Mutating a nanobody against Gordonia NirD

The target is NirD, the small subunit of nitrite reductase from Gordonia. The site is a patch of strands and loops mixing hydrophobic and charged side chains. Every structure and binding outcome here is a computer prediction, with no experiment behind it.

Target sequence: MTVAARSTANEPADATTHPEAVPGQWVRACALADLAVGRGAGVLGPDFEQAALFRIPAVETDREAVVGRTRIYAIGNIDPFARAAVLSRGVTGDRAGEPTVASPLGKQVFSLRSGICLDDESMSVPSYAVRVVDDIVEVYFQRR

Starting nanobody: EVQLVESGGGLVQAGGSLRLSCVASGITYGFYFIAWYRQPPGNERDWVATIIQGQITYADSVKGRFTVSRDNAKNTLYLQMNSLEPEDTATYYCWDITDEIWGQGTLVTVSS

Computed backbone of the complex, before any changes:
């Protein structure tokens, strides 16, 4: 056994010694097949953080993450106006090619790319990285 | 396979500016989740900035001095560093969040 060949060297002894570091983890959200096109799903991350996961039709020239002719976005699930975790149940759409979701409660529209409210740029929700590994959608949560 | 190559590092006086580049190749699934980190000599890597689609966030220590931009046609990410301080001396890395791939790094030395 060669002790110098540890594959788990990515586990630091004390992540709190990096005050500017943003450590995180990939969370398995759902099978890709279970994420309906044009619909959202809620994803519970560490410390009760909630993301809203959306699958949107892709255009042929799209250079963003494209899986099965669709794009997958994740933003915060909490509507900052209503203070309720409802954005996953919002109505998806677009504004001049920008993919969006409208809150089911207050109807405010958020960019799925930036998390910014397009109706009030002082308000936003977080954006989350997404990936598909072995047909499972995963969401990246920063540790707080 | 994804590969990341950083460039643009060098020696600069305090108060000066540099622009770093990170060129990505071999992208398997659209490359839109990437970060800048830096490793000061003898220390652990520190987070600098994260780009997630259209959302860009910065570490407090660099806000207002560093700006990230991206040229999607060239798969290139830039880090414009202004008002450099000796504490910014580090090897700068880009990191692909999706595939968890690090670049090789580019050294920035800020002289006092």
């Amino acid at each position: 056994m060669t002790v110098a060949a540890r594959s788990t060297a990515n586990e630091p002894a004390d992540a709190t010694t990096h005050p500017e570091a943003v450590p995180g983890q990939w969370v398995r959200a759902c099978a890709l097949a279970d994420l309906a096109v044009g619909r959202g799903a809620g994803v519970l991350g560490p410390d009760f953080e909630q993301a809203a996961l959306f699958r949107i039709p892709a255009v042929e020239t799209d250079r963003e993450a494209v899986v099965g002719r669709t794009r997958i976005y994740a933003i915060g699930n909490i509507d900052p106006f209503a203070r309720a975790a409802v954005l996953s149940r919002g109505v998806t759409g677009d504004r001049a090619g920008e993919p969006t979701v409208a809150s089911p409660l207050g109807k405010q529209v958020f960019s799925l790319r930036s998390g910014i409210c397009l109706d009030d740029e002082s308000m936003s929700v977080p954006s989350y990285a997404v990936r598909v590994v072995d047909d499972i959608v995963e969401v990246y949560f920063q540790r707080r | 396979e994804v590969q990341l190559v950083e460039s643009g590092g060098g020696l600069v006086q305090a108060g000066g500016s540099l622009r770093l580049s990170c060129v990505a190749s071999g992208i398997t699934y659209g490359f839109y989740f990437i970060a800048w980190y830096r490793q000061p000599p003898g220390n652990e890597r520190d987070w600098v900035a994260t780009i997630i689609q259209g959302q860009i966030t910065y570490a407090d220590s660099v806000k207002g001095r560093f700006t990230v931009s991206r040229d999607n046609a060239k798969n290139t990410l830039y880090l414009q560093m202004n008002s450099l301080e000796p504490e910014d001396t580090a090897t700068y890395y880009c990191w692909d969040i999706t595939d968890e791939i690090w670049g090789q790094g580019t050294l920035v030395t800020v002289s006092s």

Numbering is sequential along each chain, not by an antibody scheme. Initially, the binder's CDR1 lies against target Arg63, Glu64, Ala129 and Val130, CDR2 reaches Arg113 and Ser127, and CDR3 meets Trp26, Arg131 and Tyr140. Each round mutates the current lead, which only a predicted improvement replaces.

Round one makes p.Ile97Val in CDR3, and a weaker binder is expected. Valine still touches target Trp26 and Tyr140, but the pose shifts. With one carbon fewer, it may fill the space between those rings less well.

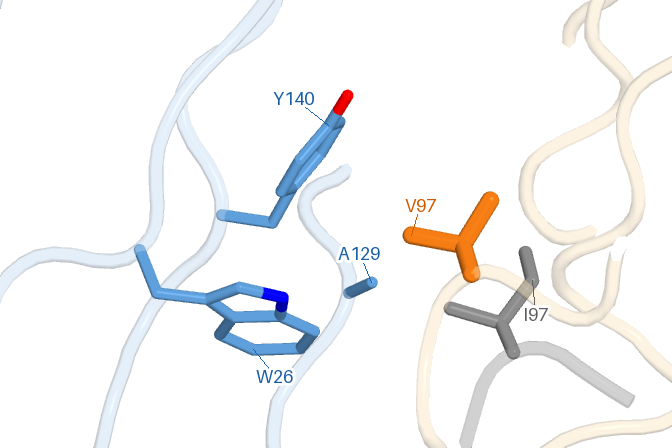
p.Ile97Val near target Trp26 and Tyr140, with the old side chain gray, the new one orange and target residues blue. The close-ups each come from a single predicted structure, whose polar contacts are dashed; a bond that most other predictions lack is treated as absent in the text.

Round two combines p.Gly30Arg, p.Gly54His and p.Glu100Gln, giving what should be a weaker binder. The binder's Arg30 and His54 only graze the target, position 54 loses its backbone hydrogen bond to target Arg113, and neutral Gln100 reduces a salt bridge with target Arg131 to a hydrogen bond. Any of these could contribute.

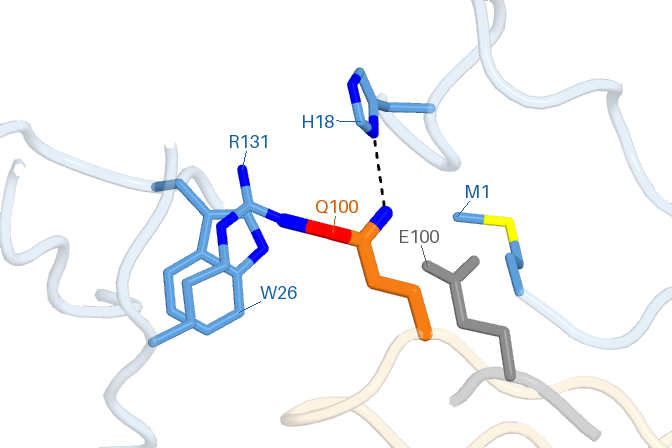
p.Glu100Gln with target Trp26 and Arg131.

With p.Tyr32Glu, p.Phe33Trp and p.Ala59Gly in round three, binding is expected to be far weaker. No reliable pose emerges. The binder's Tyr32 had rested on target Arg63 and Glu64, and Phe33 on Ala129 and Val130, while Ala59 had no stable contact. Placing an acid beside target Glu64 is one possible problem.

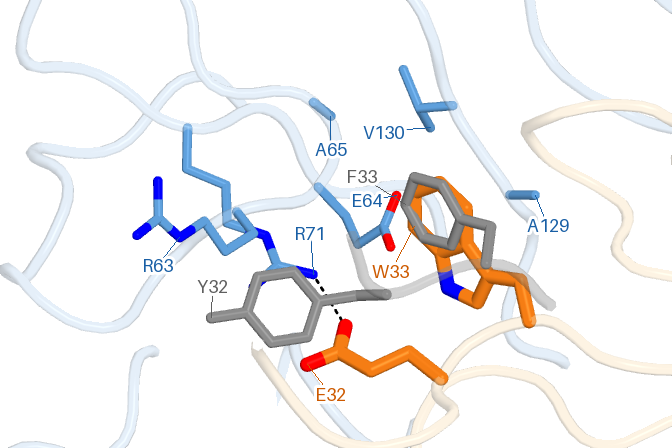
p.Phe33Trp and p.Tyr32Glu with target Arg63, Glu64, Ala129 and Val130.

Round four's p.Ile52Phe, in CDR2, is expected to make a far stronger binder and becomes the current lead. The ring keeps isoleucine's contacts with target Ser127 and Tyr128 and adds Ala129. The pose shifts, letting binder Tyr32 hydrogen bond to the backbone of target Val130, so the benefit may extend beyond local packing.

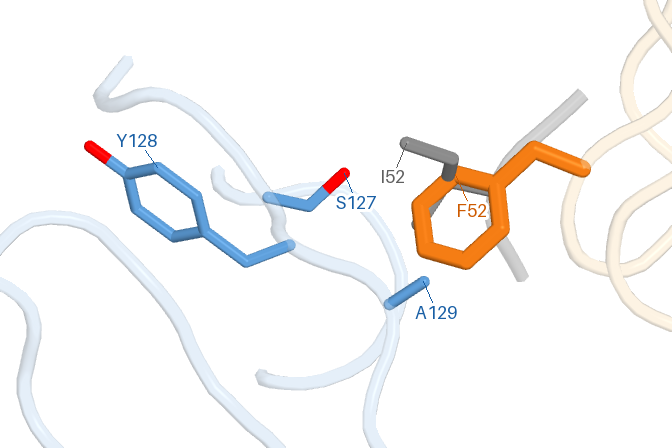
p.Ile52Phe with target Ser127, Tyr128 and Ala129.

Round five pairs p.Phe33Tyr with the reversion p.Phe52Ile, and predicted binding is much weaker. Binder Ile52 touches the same three residues as the ring did, but position 33 loses target Trp26 and Tyr140, and binder Tyr29 loses several contacts. Undoing the previous gain plausibly explains part of this.

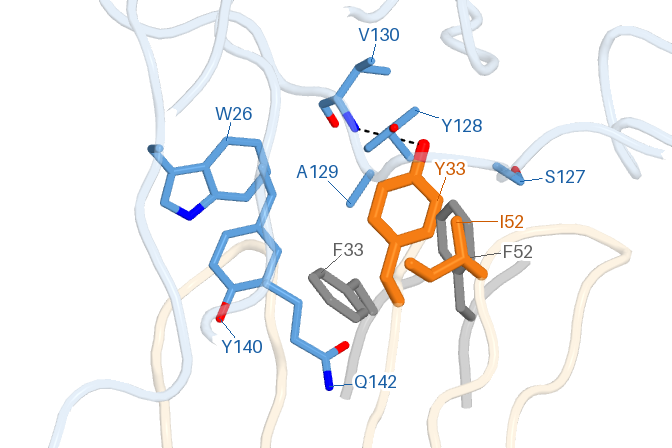
p.Phe52Ile and p.Phe33Tyr with target Trp26, Tyr128, Ala129 and Tyr140.

In round six, p.Tyr29Lys, p.Tyr32Phe and p.Phe52Trp yield a much weaker predicted binder. The complex cannot be placed with confidence. Both binder tyrosines had packed on target Glu64 and hydrogen bonded to target backbone, and tryptophan adds bulk at 52, but the effects cannot be separated.

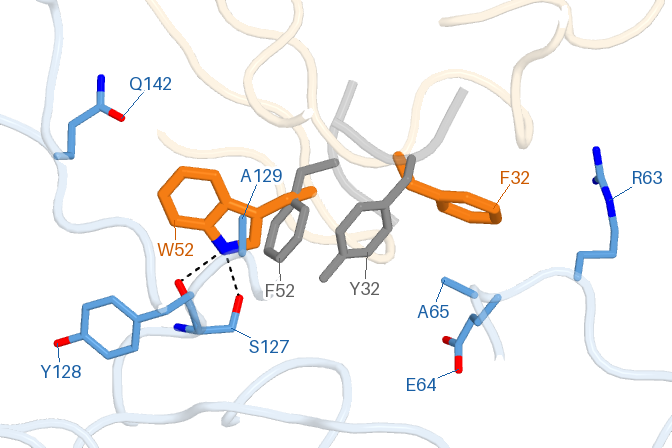
p.Phe52Trp and p.Tyr32Phe with target Glu64, Tyr128 and Ala129.

Round seven tries p.Phe52Ile with p.Gln53Arg. This is expected to be a stronger binder and takes over as the current lead. Binder Gln53 had hydrogen bonded to target Arg71 and Arg113. The longer, positive arginine forms a salt bridge with target Glu64, bonds to the Ile72 backbone and packs against Tyr73 and Arg113. With Ile52 restored, Arg53 is the only difference from the start, so it accounts for the gain over that design.

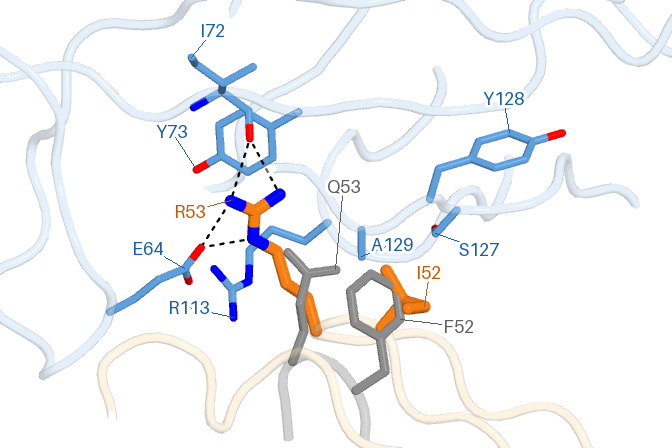
p.Gln53Arg and p.Phe52Ile with target Glu64, Ile72, Tyr73 and Tyr128.

Round eight brings p.Tyr32Asn and p.Ile97Leu, and the prediction is a weaker binder. Binder Asn32 trades ring packing on target Arg63 and Glu64 for a hydrogen bond to Glu64. Binder Leu97 keeps its backbone bond to target Trp26 but no longer packs on it. Both may fit less snugly.

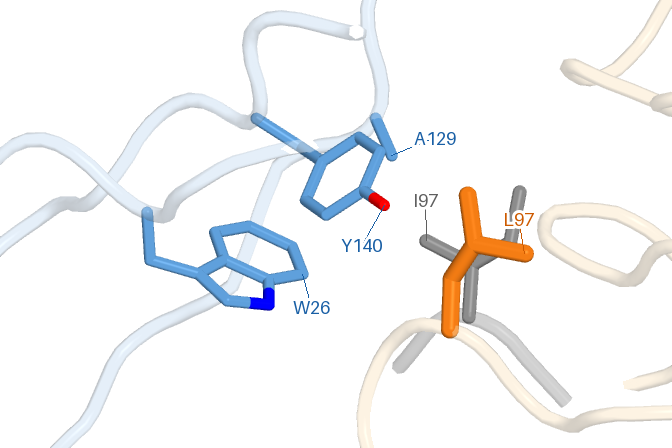
p.Ile97Leu with target Trp26 and Tyr140.

A much weaker binder is expected from round nine's p.Phe33Met. Methionine keeps target Ala129 but loses Val130, and in the shifted pose CDR3 gives up contacts with target Trp26. A flexible chain may support this arrangement less well than a ring.

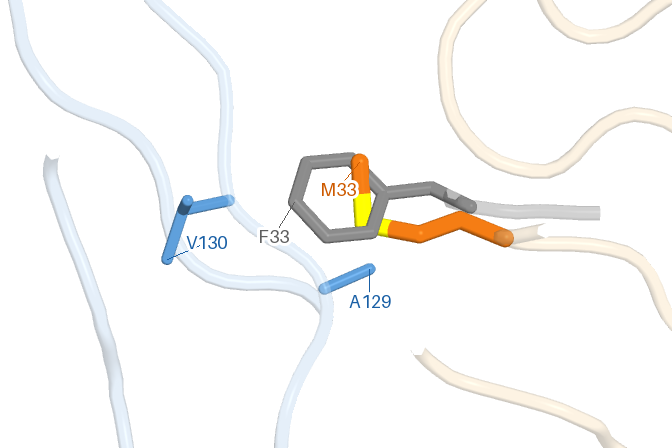
p.Phe33Met with target Ala129 and Val130.

Round ten, p.Phe33Tyr with p.Thr98Gln, is expected to bind far more weakly. Binder Tyr33 replaces packing on target Val130 with a hydrogen bond to its backbone, and Gln98 keeps the backbone bond to target Arg131 while adding packing. Binder Glu100 loses a hydrogen bond to target Trp26, but these changes hardly explain so large a drop.

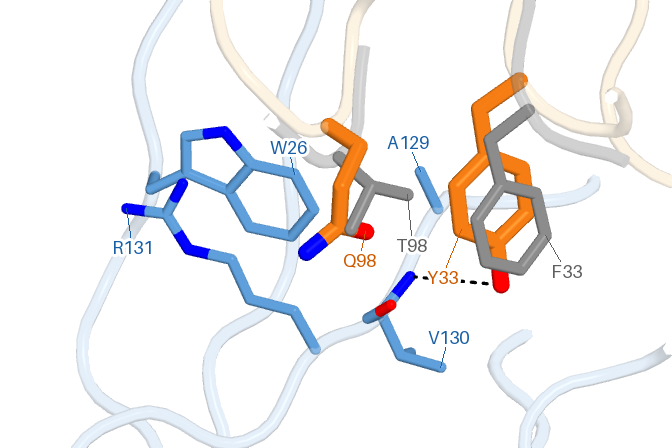
p.Phe33Tyr and p.Thr98Gln with target Ala129, Val130 and Arg131.

For p.Tyr32Glu, p.Arg53Tyr and p.Ile97Phe in round eleven, the expectation is a far weaker binder. There is no trustworthy pose to inspect. The set removes the positive partner of target Glu64, puts an acid nearby and adds bulk beside target Trp26, all plausible liabilities.

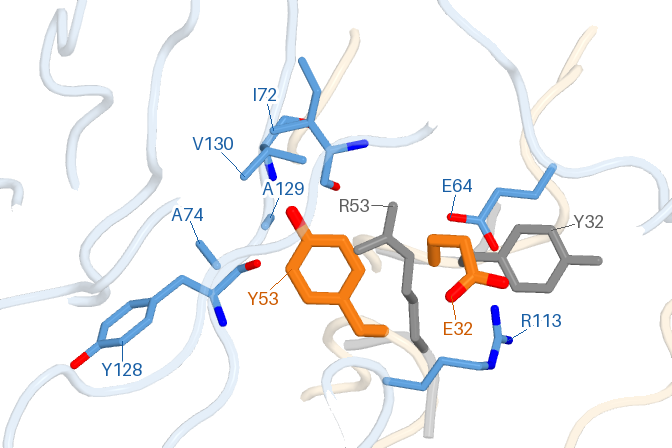
p.Arg53Tyr and p.Tyr32Glu laid onto the current lead's pose, with target Glu64, Ile72 and Arg113.

Round twelve tests p.Phe33Tyr alone, and predicted binding weakens sharply. The ring keeps target Ala129 but loses Val130. The added hydroxyl may be awkward to accommodate in this background, though the contacts say little about why the cost is so high.

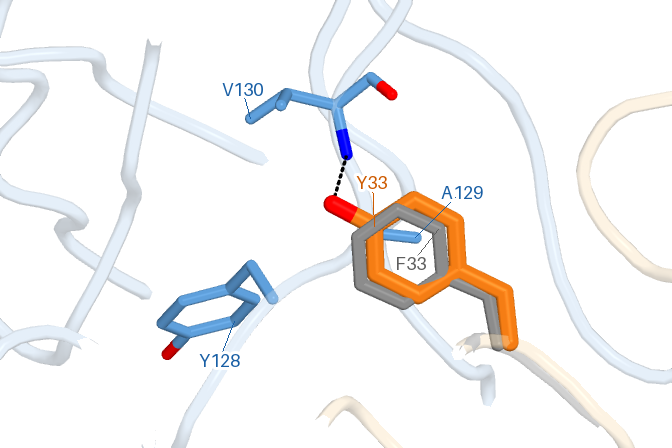
p.Phe33Tyr, with the old binder laid onto the new pose, beside target Ala129 and Val130.

Round thirteen combines p.Phe33Tyr and p.Arg53Asn for a binder expected to be much weaker. Binder Tyr33 again misses target Val130. Binder Asn53 hydrogen bonds to target Arg113 and Ser127 but gives up the Glu64 salt bridge, and Gly54 loses its backbone bond to target Arg113.

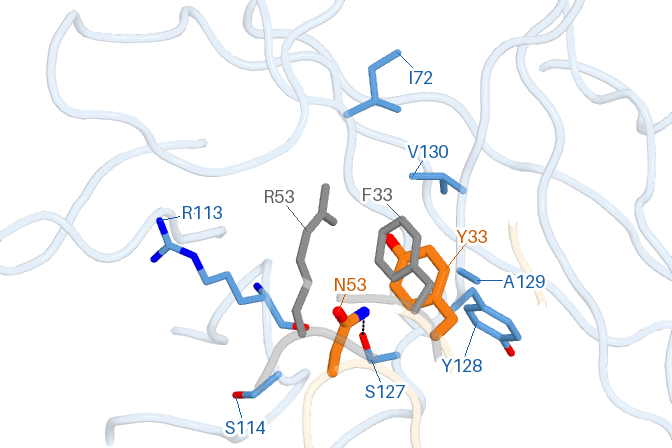
p.Arg53Asn and p.Phe33Tyr with target Arg113, Ser127 and Ala129.

On its own in round fourteen, p.Arg53Asn gives a weaker predicted binder. Asparagine touches target Glu64 and Arg113, but the salt bridge, the Ile72 backbone bond and the Tyr73 packing are gone. Arginine's reach and charge both seem to matter.

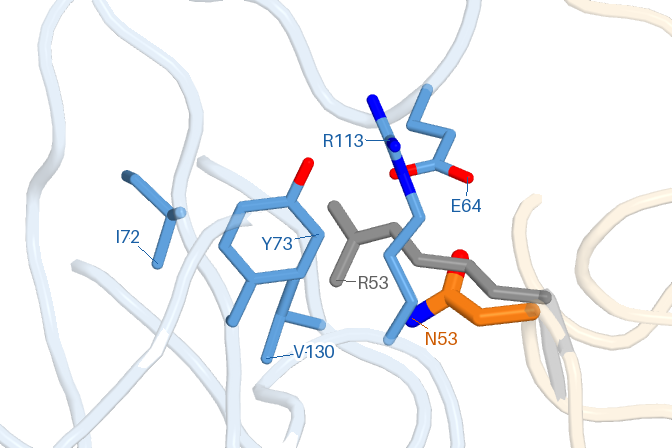
p.Arg53Asn with target Glu64, Ile72, Tyr73 and Arg113.

Round fifteen introduces p.Phe33Tyr, p.Gly54Glu and p.Thr98Gln. The result is expected to be a stronger binder, and all three enter the current lead. Binder Glu54 keeps glycine's backbone bond to target Arg113, adds a salt bridge to it and packs against it and Ser114, despite the nearby negative charge of target Glu98. Binder Tyr33 still touches target Ala129, Gln98 still bonds to Arg131, and Tyr29 and Gly30 gain backbone bonds to target Arg63. Only p.Gly54Glu separates this design from round ten's, so it earns the credit.

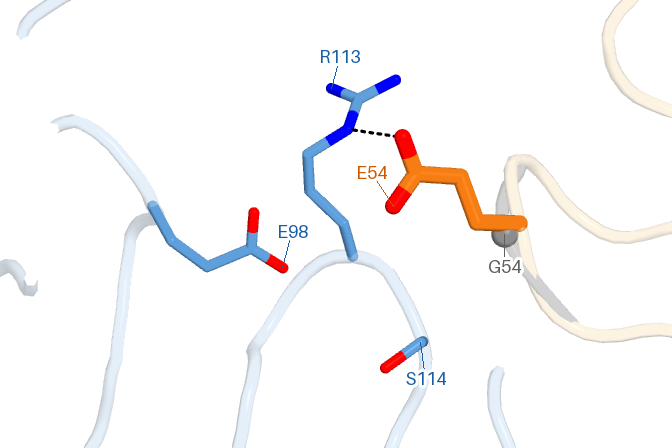
p.Gly54Glu with target Glu98, Arg113 and Ser114.

Round sixteen applies p.Gly30Asp, p.Tyr33Leu and p.Glu100Pro, and a far weaker binder is expected. Binder Asp30 swaps a backbone bond for a salt bridge with target Arg63, and Leu33 keeps target Ala129. Binder Pro100 loses both the salt bridge to target Arg131 and the packing on Trp26, a plausible but unisolated cause.

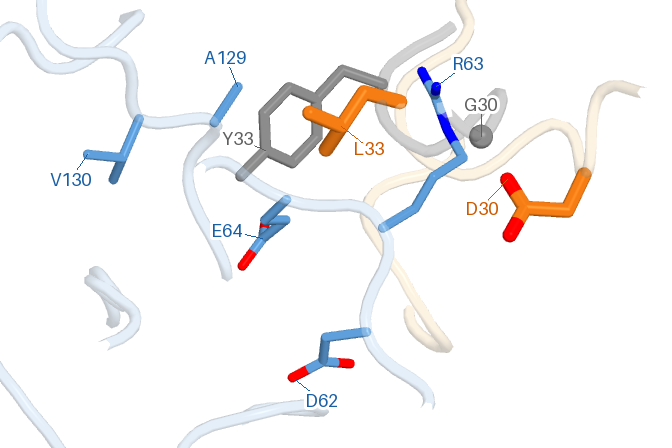
p.Tyr33Leu and p.Gly30Asp with target Arg63 and Ala129.

After p.Tyr32Asn and p.Thr50Leu in round seventeen, expected binding is much weaker. Binder Tyr32 had bonded to the backbone of target Asp62 and packed on Glu64, whereas asparagine scarcely reaches that loop. In CDR2, leucine lacks the hydroxyl to maintain Thr50's hydrogen bond with target Gln142.

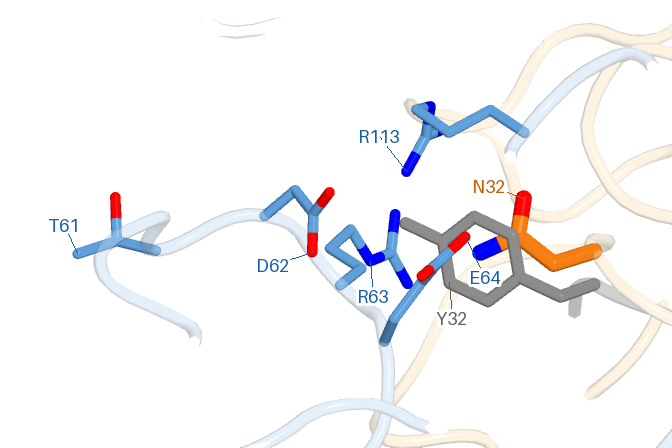
p.Tyr32Asn with target Asp62, Arg63 and Glu64.

Round eighteen makes p.Gln98Leu and p.Ile101Val, which should give a weaker binder. Binder Leu98 packs on target Trp26 but loses the backbone bond to Arg131, and CDR1 loses two bonds to target Arg63. Neither residue at binder position 101 makes a stable contact, so any effect there is probably indirect.

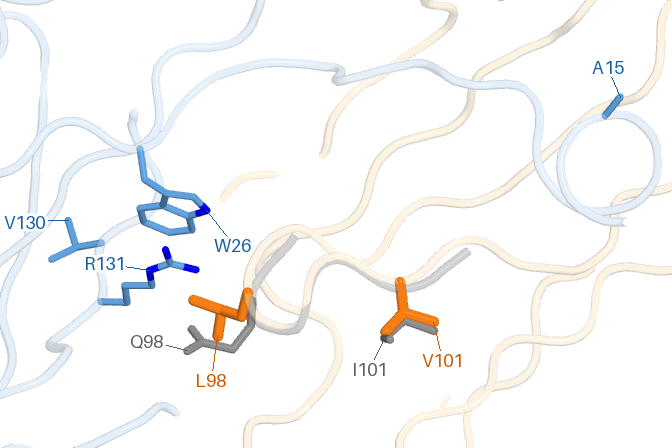
p.Gln98Leu and p.Ile101Val with target Trp26 and Arg131.

The best design overall comes from round fifteen, carrying p.Phe33Tyr, p.Gln53Arg, p.Gly54Glu and p.Thr98Gln. It is expected to be a far stronger binder than the start, with a confidently modelled interface.

Final nanobody: EVQLVESGGGLVQAGGSLRLSCVASGITYGFYYIAWYRQPPGNERDWVATIIREQITYADSVKGRFTVSRDNAKNTLYLQMNSLEPEDTATYYCWDIQDEIWGQGTLVTVSS

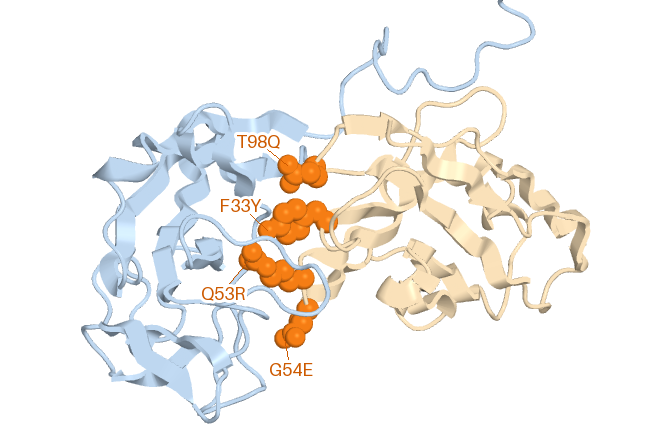
The final complex, with the target pale blue, the binder pale orange and side chains that differ from the start as orange spheres.

For this target, the predictions most clearly favor a charged pair in CDR2: Arg53 reaching target Glu64 and Glu54 meeting target Arg113. Beside them, binder Gln55 hydrogen bonds to the target backbone, though it is never varied. Position 52 suits a hydrophobic side chain against target Ser127 to Ala129, with phenylalanine beating isoleucine alongside Gln53 but untested with the charged pair.

Elsewhere, the models favor Ile97 against target Trp26 and Tyr140, and an aromatic ring at 33, where tyrosine appears in an improved design only with Glu54. Combined mutations give softer support for keeping binder Tyr32 against target Glu64, Thr50 bonded to target Gln142, a polar residue at 98 and Glu100 paired with target Arg131. They argue against shortening binder positions 53 or 97, putting methionine at 33, or replacing Tyr32 with a small or acidic residue.